Side-chain edits in a nanobody against a DUF4176 domain-containing protein

The site on this DUF4176 domain-containing protein from Eubacteriales posed a problem of mixed chemistry: a binder had to cover hydrophobic side chains on strands and loops while accommodating the charged and polar groups among them. All structures and binding effects described here, however plausible, were computed rather than measured.

Target sequence: MVAIKELLPIGSVILLERAVKPLMIYGVRQTNESDGKEYDYIGVLYPEGNVGANAQFLFQHEDIREVIFRGYEDESRAAFLERLEEFYDKKE

Starting nanobody sequence: EVQLVESGGGLVQPGGSLRLSCAASGFTFSDYNMSWVRQAPGKGLEWVSYILDNGDPINYADSVKGRFTISRDNSKNTLYLQMNSLRAEDTASYYCARIGSTTGMMDVWGQGTLVTVSS

Here is the predicted structure of the unmutated complex.
């Protein structure tokens, strides 16, 4: 898993290794109930979006081959990342 | 063992048609989204079409829209690509790909079937 401050912003459009289509990131640090693993990102098929459960995917930062578009960043996002770091520091 | 075997490729004249098949075995075919990808000689992999596990086609590459149709028959464990109005630029090896249900990456693909469009 990647460091919190290295996470891509939501709204980023990326292409995974061995991917057939781009994904758009819409969440970070998500746990997959099926395998119990935590993933850096959850994304949907781009450009179709959330067309159903099998169009949402969990992946790690290291699986990203290309960042096609980096999502919007502002002060509120920076504050969110600080709170997220604080959460994981307490979880340890 | 998980296998995908493509067939139906060959030599065809421009304007012609071919139907590709992909026979799946060793896994529950109806649980997986599938895709066709292609690789022209000396070129990188190009996405062609994507179909959901329930048989609903999602989309096509702009270069093939209106000419190619993806479909599947879950009772026969088979994925299809109907290719009409073929052009020289469609010349490529065509691969059937299984889409990993967690990551959305191709996790299994076949040996490919060669399509040559030439006058």
């Amino acid at each position: 898993m990647v460091a919190i401050k290295e996470l891509l912003p939501i709204g980023s459009v990326i292409l995974l290794e061995r991917a057939v289509k781009p994904l758009m990131i819409y969440g970070v640090r998500q746990t997959n109930e099926s395998d119990g693993k935590e993933y850096d990102y959850i994304g949907v098929l781009y450009p179709e979006g959330n067309v159903g459960a099998n169009a949402q995917f969990l992946f790690q930062h290291e699986d990203i081959r290309e960042v096609i578009f980096r999502g919007y960043e502002d002060e509120s996002r920076a504050a969110f990342l600080e709170r997220l770091e604080e959460f994981y520091d307490k979880k340890e | 063992e998980v296998q995908l075997v493509e067939s139906g490729g060959g030599l065809v004249q421009p304007g012609g048609s071919l139907r590709l098949s992909c026979a799946a075995s060793g896994f529950t075919f109806s649980d997986y989204n599938m895709s066709w990808v292609r690789q022209a000689p000396g070129k990188g992999l190009e996405w062609v079409s994507y179909i959901l596990d329930n048989g609903d086609p999602i989309n096509y590459a702009d270069s093939v829209k209106g000419r190619f149709t993806i479909s599947r028959d879950n009772s026969k464990n088979t994925l299809y690509l109907q290719m009409n109005s073929l052009r020289a630029e469609d010349t490529a090896s065509y691969y059937c790909a299984r889409i990993g249900s967690t990551t959305g990456m191709m996790d299994v693909w076949g040996q490919g079937t060669l399509v040559t469009v030439s006058s």

Residues were numbered sequentially along each chain, not by an antibody scheme. In the starting model, the binder's CDR2 faced target Lys21, Leu45, Glu48, Val51 and Asn54, while CDR3 met target Leu16 to Arg18, Tyr39, Leu58 and Asp63. Each mutant was compared with the parent, the best design up to that point, and edits were carried forward only where stated.

(1) Y50D replaced binder Tyr50, a CDR2 residue that rested against target Lys21 and Leu45. Predicted affinity fell sharply, and no reliable binding mode emerged. Aspartate probably left this surface uncovered while bringing a charge near the leucine.

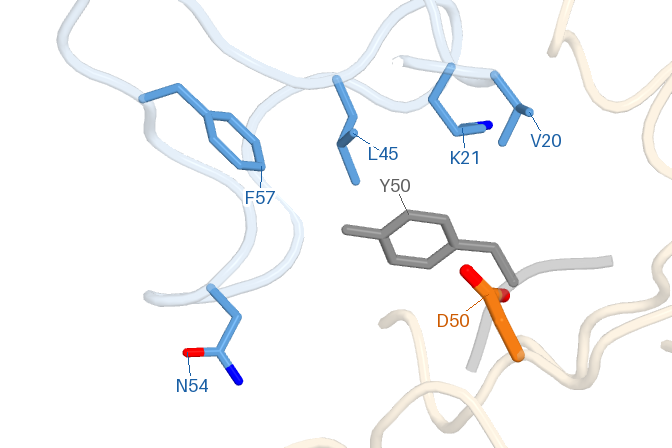
Y50D, with the old side chain in gray, the new one in orange, and target Val20, Lys21, Leu45, Asn54 and Phe57 in blue. The close-ups each come from a single predicted structure, whose polar contacts are dashed; the text goes by what most predictions agree on, which may be fewer bonds.

(2) D53N neutralized binder Asp53 in CDR2, which hydrogen-bonded to target Asn54. The mutant's modelled engagement remained about steady. Asn53 kept the bond, suggesting that it needed no charge. Binder framework residue Trp109 lost contact with target Arg18 at no evident cost.

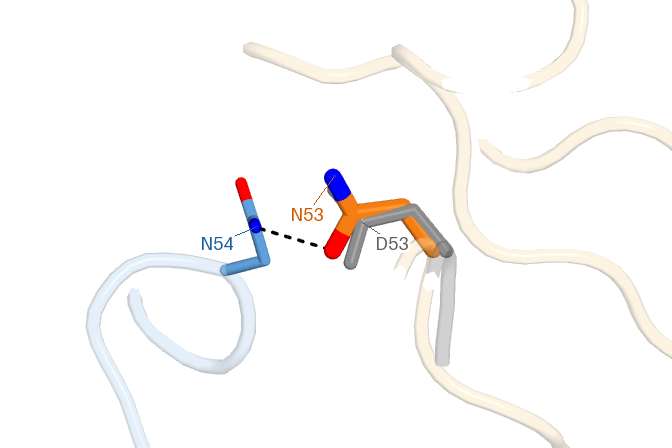
D53N beside target Asn54.

(3) I58V shortened binder Ile58 in CDR2, which lay against target Glu48 and Val51. As a consequence, predicted binding improved, and this mutant became the parent. Val58 touched target Leu45 and Glu48, so the smaller branched side chain may have settled more comfortably toward the leucine.

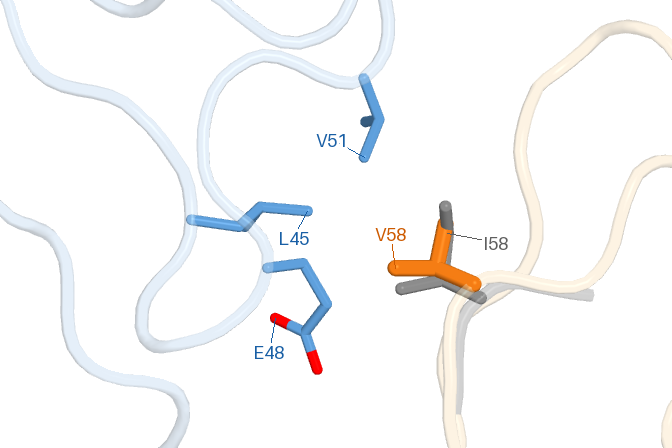
I58V with target Leu45, Glu48 and Val51.

(4) G104D added a side chain at binder Gly104 in CDR3, which only grazed target Phe57. With this edit, binding was expected to be far poorer. The nanobody could not be placed with confidence, perhaps because a carboxylate found neither room nor solvation beside the aromatic ring.

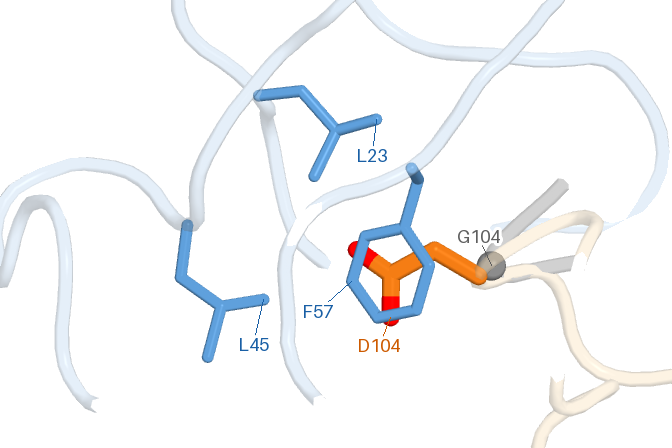
G104D laid onto the parent's pose, with target Leu23, Leu45 and Phe57.

(5) Y50V removed the ring of binder Tyr50, which in this parent contacted target Leu45. The predicted outcome was a large loss of affinity, with no dependable pose. Since valine fared as badly as aspartate, the position appeared to need the reach or flat face of a ring.

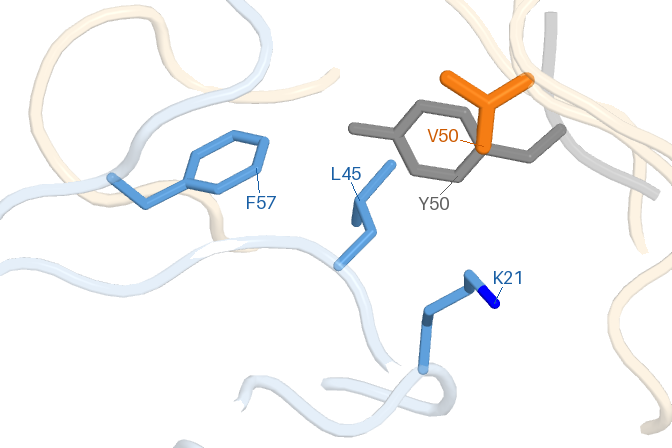
Y50V with target Lys21, Leu45 and Phe57.

(6) N59T altered binder Asn59 in CDR2, which both touched and hydrogen-bonded to target Glu48. Affinity was computed to decrease. Thr59 kept both interactions, but binder Val58 parted from target Leu45, suggesting that the branched threonine disturbed its neighbor's fit.

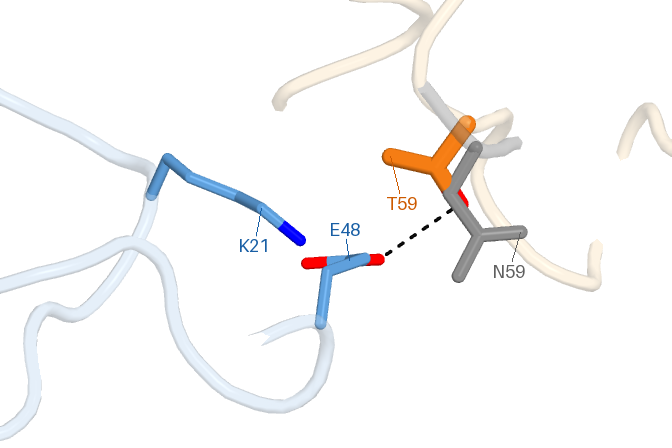
N59T near target Lys21 and Glu48.

(7) M105D changed binder Met105 in CDR3, which lay across target Leu16, Glu17, Arg18 and Asp63. Through this edit, predicted affinity rose greatly, and the mutant became the parent. Asp105 touched only target Leu16 and Arg18. A short acidic group probably suited the arginine and its loop well enough to outweigh the reduced packing.

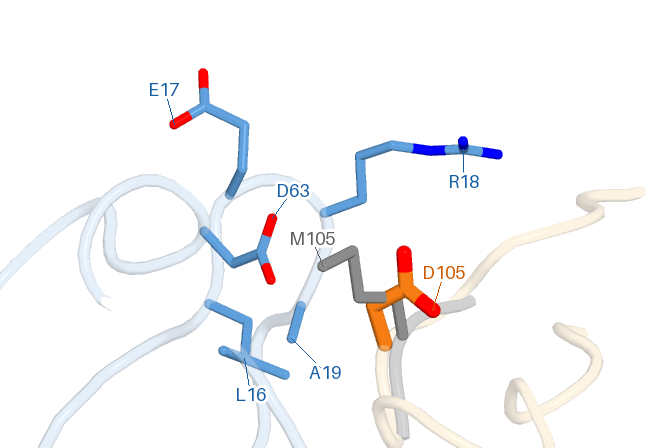
M105D with target Leu16, Glu17, Arg18, Ala19 and Asp63.

(8) Y50F removed the hydroxyl from binder Tyr50, still in contact with target Leu45. The mutant's modelled engagement weakened. Phe50 met the same leucine, so the contacts did not explain the loss. The ring apparently sufficed to preserve the pose, with the hydroxyl contributing something further.

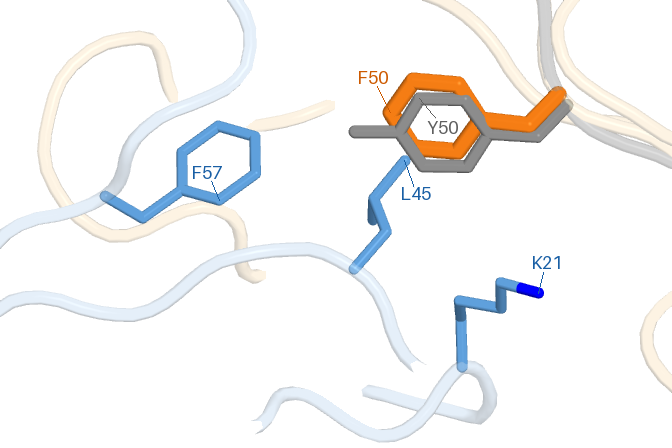
Y50F with target Lys21, Leu45 and Phe57.

(9) D53N recurred in the newer parent, where binder Asp53 both hydrogen-bonded to and pressed against target Asn54. Predicted binding held roughly level. Asn53 retained the hydrogen bond alone, again suggesting that this bond mattered more than the charge.

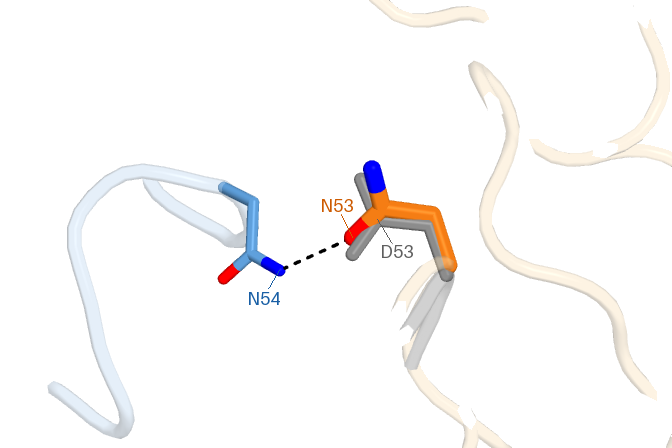
D53N and target Asn54.

(10) D107W enlarged binder Asp107 in CDR3, whose backbone hydrogen-bonded to target Arg18. Binding was expected to be much poorer, and no convincing complex formed. Although the bond used the main chain, the indole may have distorted the loop, or the lost negative charge may have mattered near the arginine.

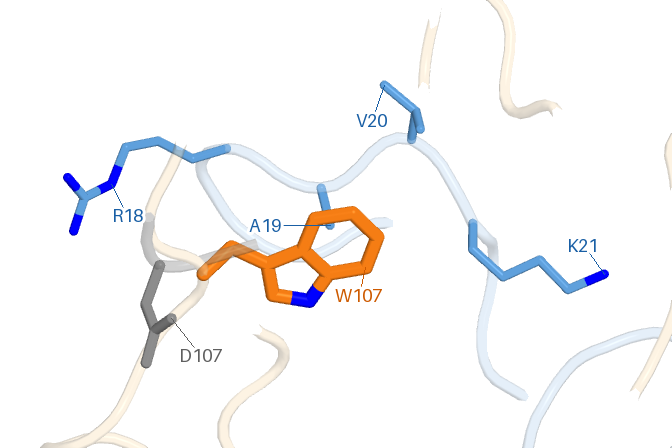
D107W with target Arg18, Ala19, Val20 and Lys21.

(11) M106F replaced binder Met106 in CDR3, which touched target Ala19 and Val20 and shared a main-chain hydrogen bond with target Arg18. The predicted outcome was a gain of affinity, and the edit was carried forward. Phe106 gave up that bond but covered target Ala19, Val20 and Lys21. Binder Tyr50 regained target Lys21, and binder Asp105 acquired hydrogen bonds to the backbone of target Glu17 and Arg18. The rigid ring probably seated CDR3 better against this loop.

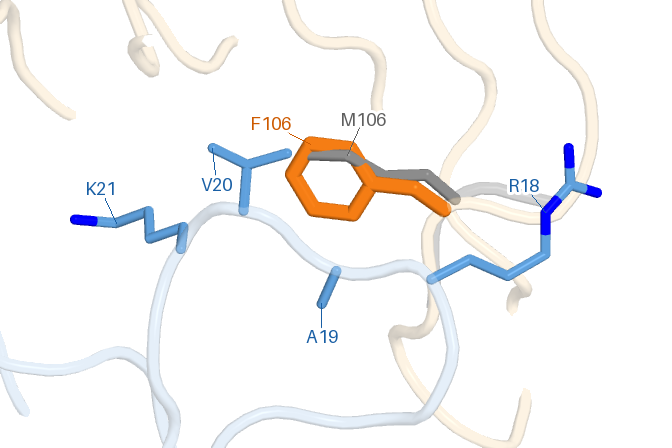
M106F with target Arg18, Ala19, Val20 and Lys21.

(12) D105R reversed the charge of binder Asp105, which contacted target Leu16 and Arg18 and hydrogen-bonded to the backbone of target Glu17, Arg18 and Ala19. Affinity was computed to decrease steeply. Arg105 formed a salt bridge with target Asp63 but lost those hydrogen bonds and brought its positive charge close to target Arg18. Binder Phe106 gained a main-chain bond to that arginine, while binder Asp107 lost its own. Repulsion and the missing bonds probably outweighed the salt bridge.

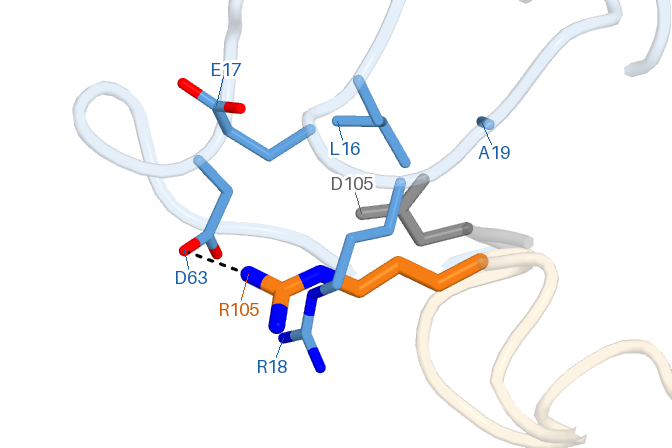
D105R with target Leu16, Glu17, Arg18, Ala19 and Asp63.

(13) V108I lengthened binder Val108 in CDR3, which made only glancing contact with target Arg18. Predicted affinity held about steady. Ile108 had no persistent target contact, consistent with a peripheral position, although binder Asp105 lost its bond to the backbone of target Glu17.

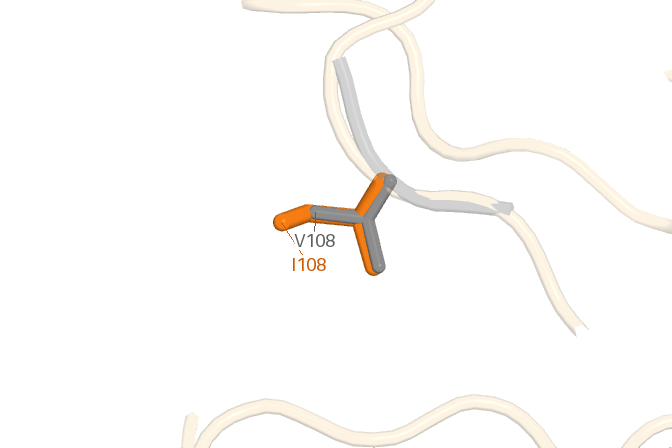
V108I, with no target residue close enough to be drawn.

(14) L52G removed the side chain of binder Leu52 in CDR2, which merely brushed target Val51 and Ala55. The mutant's modelled engagement faded drastically, leaving no trustworthy pose. Such light contacts did not explain the loss; leucine may have supported a CDR2 shape that flexible glycine could not maintain.

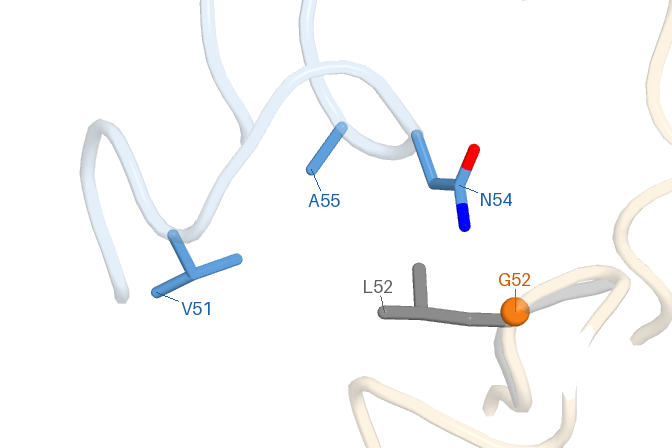
L52G with target Val51, Asn54 and Ala55.

(15) D105L put a nonpolar residue in place of binder Asp105, the hydrogen-bonding partner of the target backbone from Glu17 to Ala19. Predicted binding worsened greatly. Leu105 lay against target Leu16 and Glu17 without those bonds. Together with methionine and arginine, this suggested that packing could not substitute for the carboxylate.

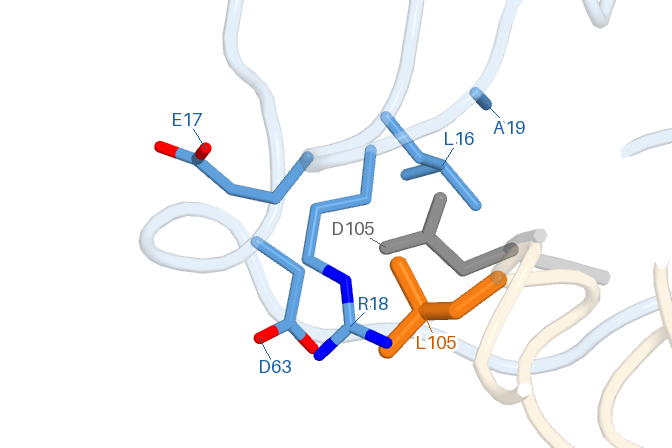
D105L with target Leu16, Glu17, Arg18, Ala19 and Asp63.

(16) N59R introduced a long cation at binder Asn59, which sat against target Glu48 and hydrogen-bonded to it. Binding was expected to be far poorer, and the nanobody's placement became uncertain. Despite its complementary charge, arginine was probably too large for a spot where even threonine had been unfavorable.

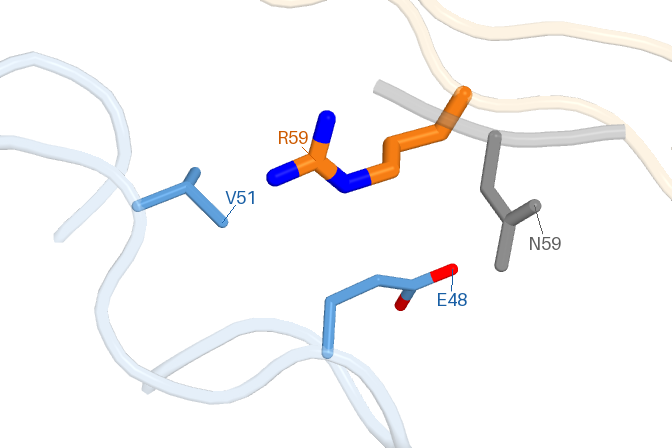
N59R near target Glu48 and Val51.

(17) G100M added a flexible side chain at binder Gly100 in CDR3, which scarcely reached target Phe57. The predicted outcome was essentially no change in affinity. Met100 likewise only skimmed that ring, and a new contact between binder Thr103 and target Phe59 brought no evident benefit.

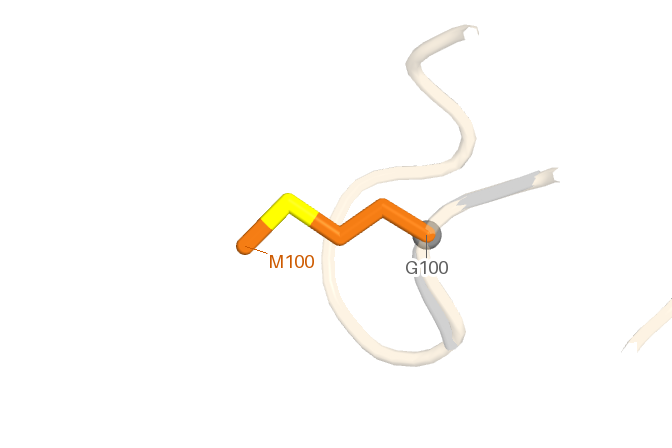
G100M, with no target residue near enough to be shown.

The best design overall combined I58V+M105D+M106F. Its interface was modelled with confidence, and it was predicted to bind far better than the starting nanobody.

Final nanobody sequence: EVQLVESGGGLVQPGGSLRLSCAASGFTFSDYNMSWVRQAPGKGLEWVSYILDNGDPVNYADSVKGRFTISRDNSKNTLYLQMNSLRAEDTASYYCARIGSTTGDFDVWGQGTLVTVSS

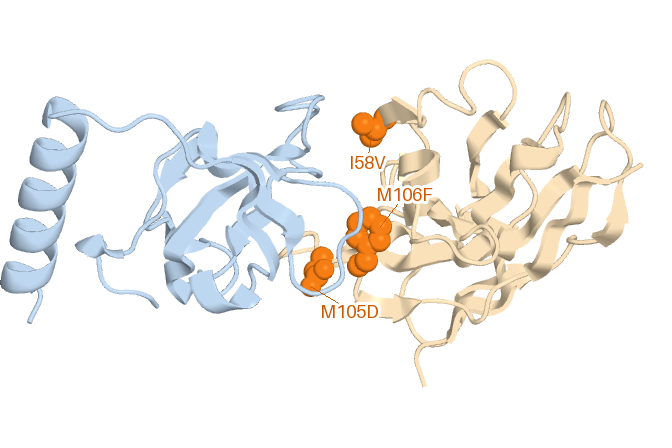
The whole final complex, with the target in pale blue, the binder in pale orange and the side chains that differ from the start as orange spheres.

Above all, the predictions favored a CDR3 matched to the target loop from Glu17 to Lys21: aspartate at binder position 105 to bond with the backbone beside target Arg18, phenylalanine at 106 to cover the loop's nonpolar surface, and aspartate retained at 107. In CDR2 they favored tyrosine at 50 and a compact valine at 58 against target Leu45, asparagine at 59 against target Glu48, and either aspartate or asparagine at 53 for target Asn54. Other binder contacts were never varied: Asn33 with the backbone of target Asn54, Ile99 with target Phe57, Thr102 with target Tyr39 and Leu58, and framework Val37, Leu45 and Trp47 around target Val20.

The predictions disfavored losing the ring or hydroxyl at binder position 50, glycine at 52, threonine or arginine at 59, aspartate at 104, a cationic or hydrophobic residue at 105, and tryptophan at 107. Extra hydrophobic bulk at 100 or 108 offered no clear gain. Opposite charges alone were a poor guide to predicted affinity, and a light contact did not mean that a position was free to change.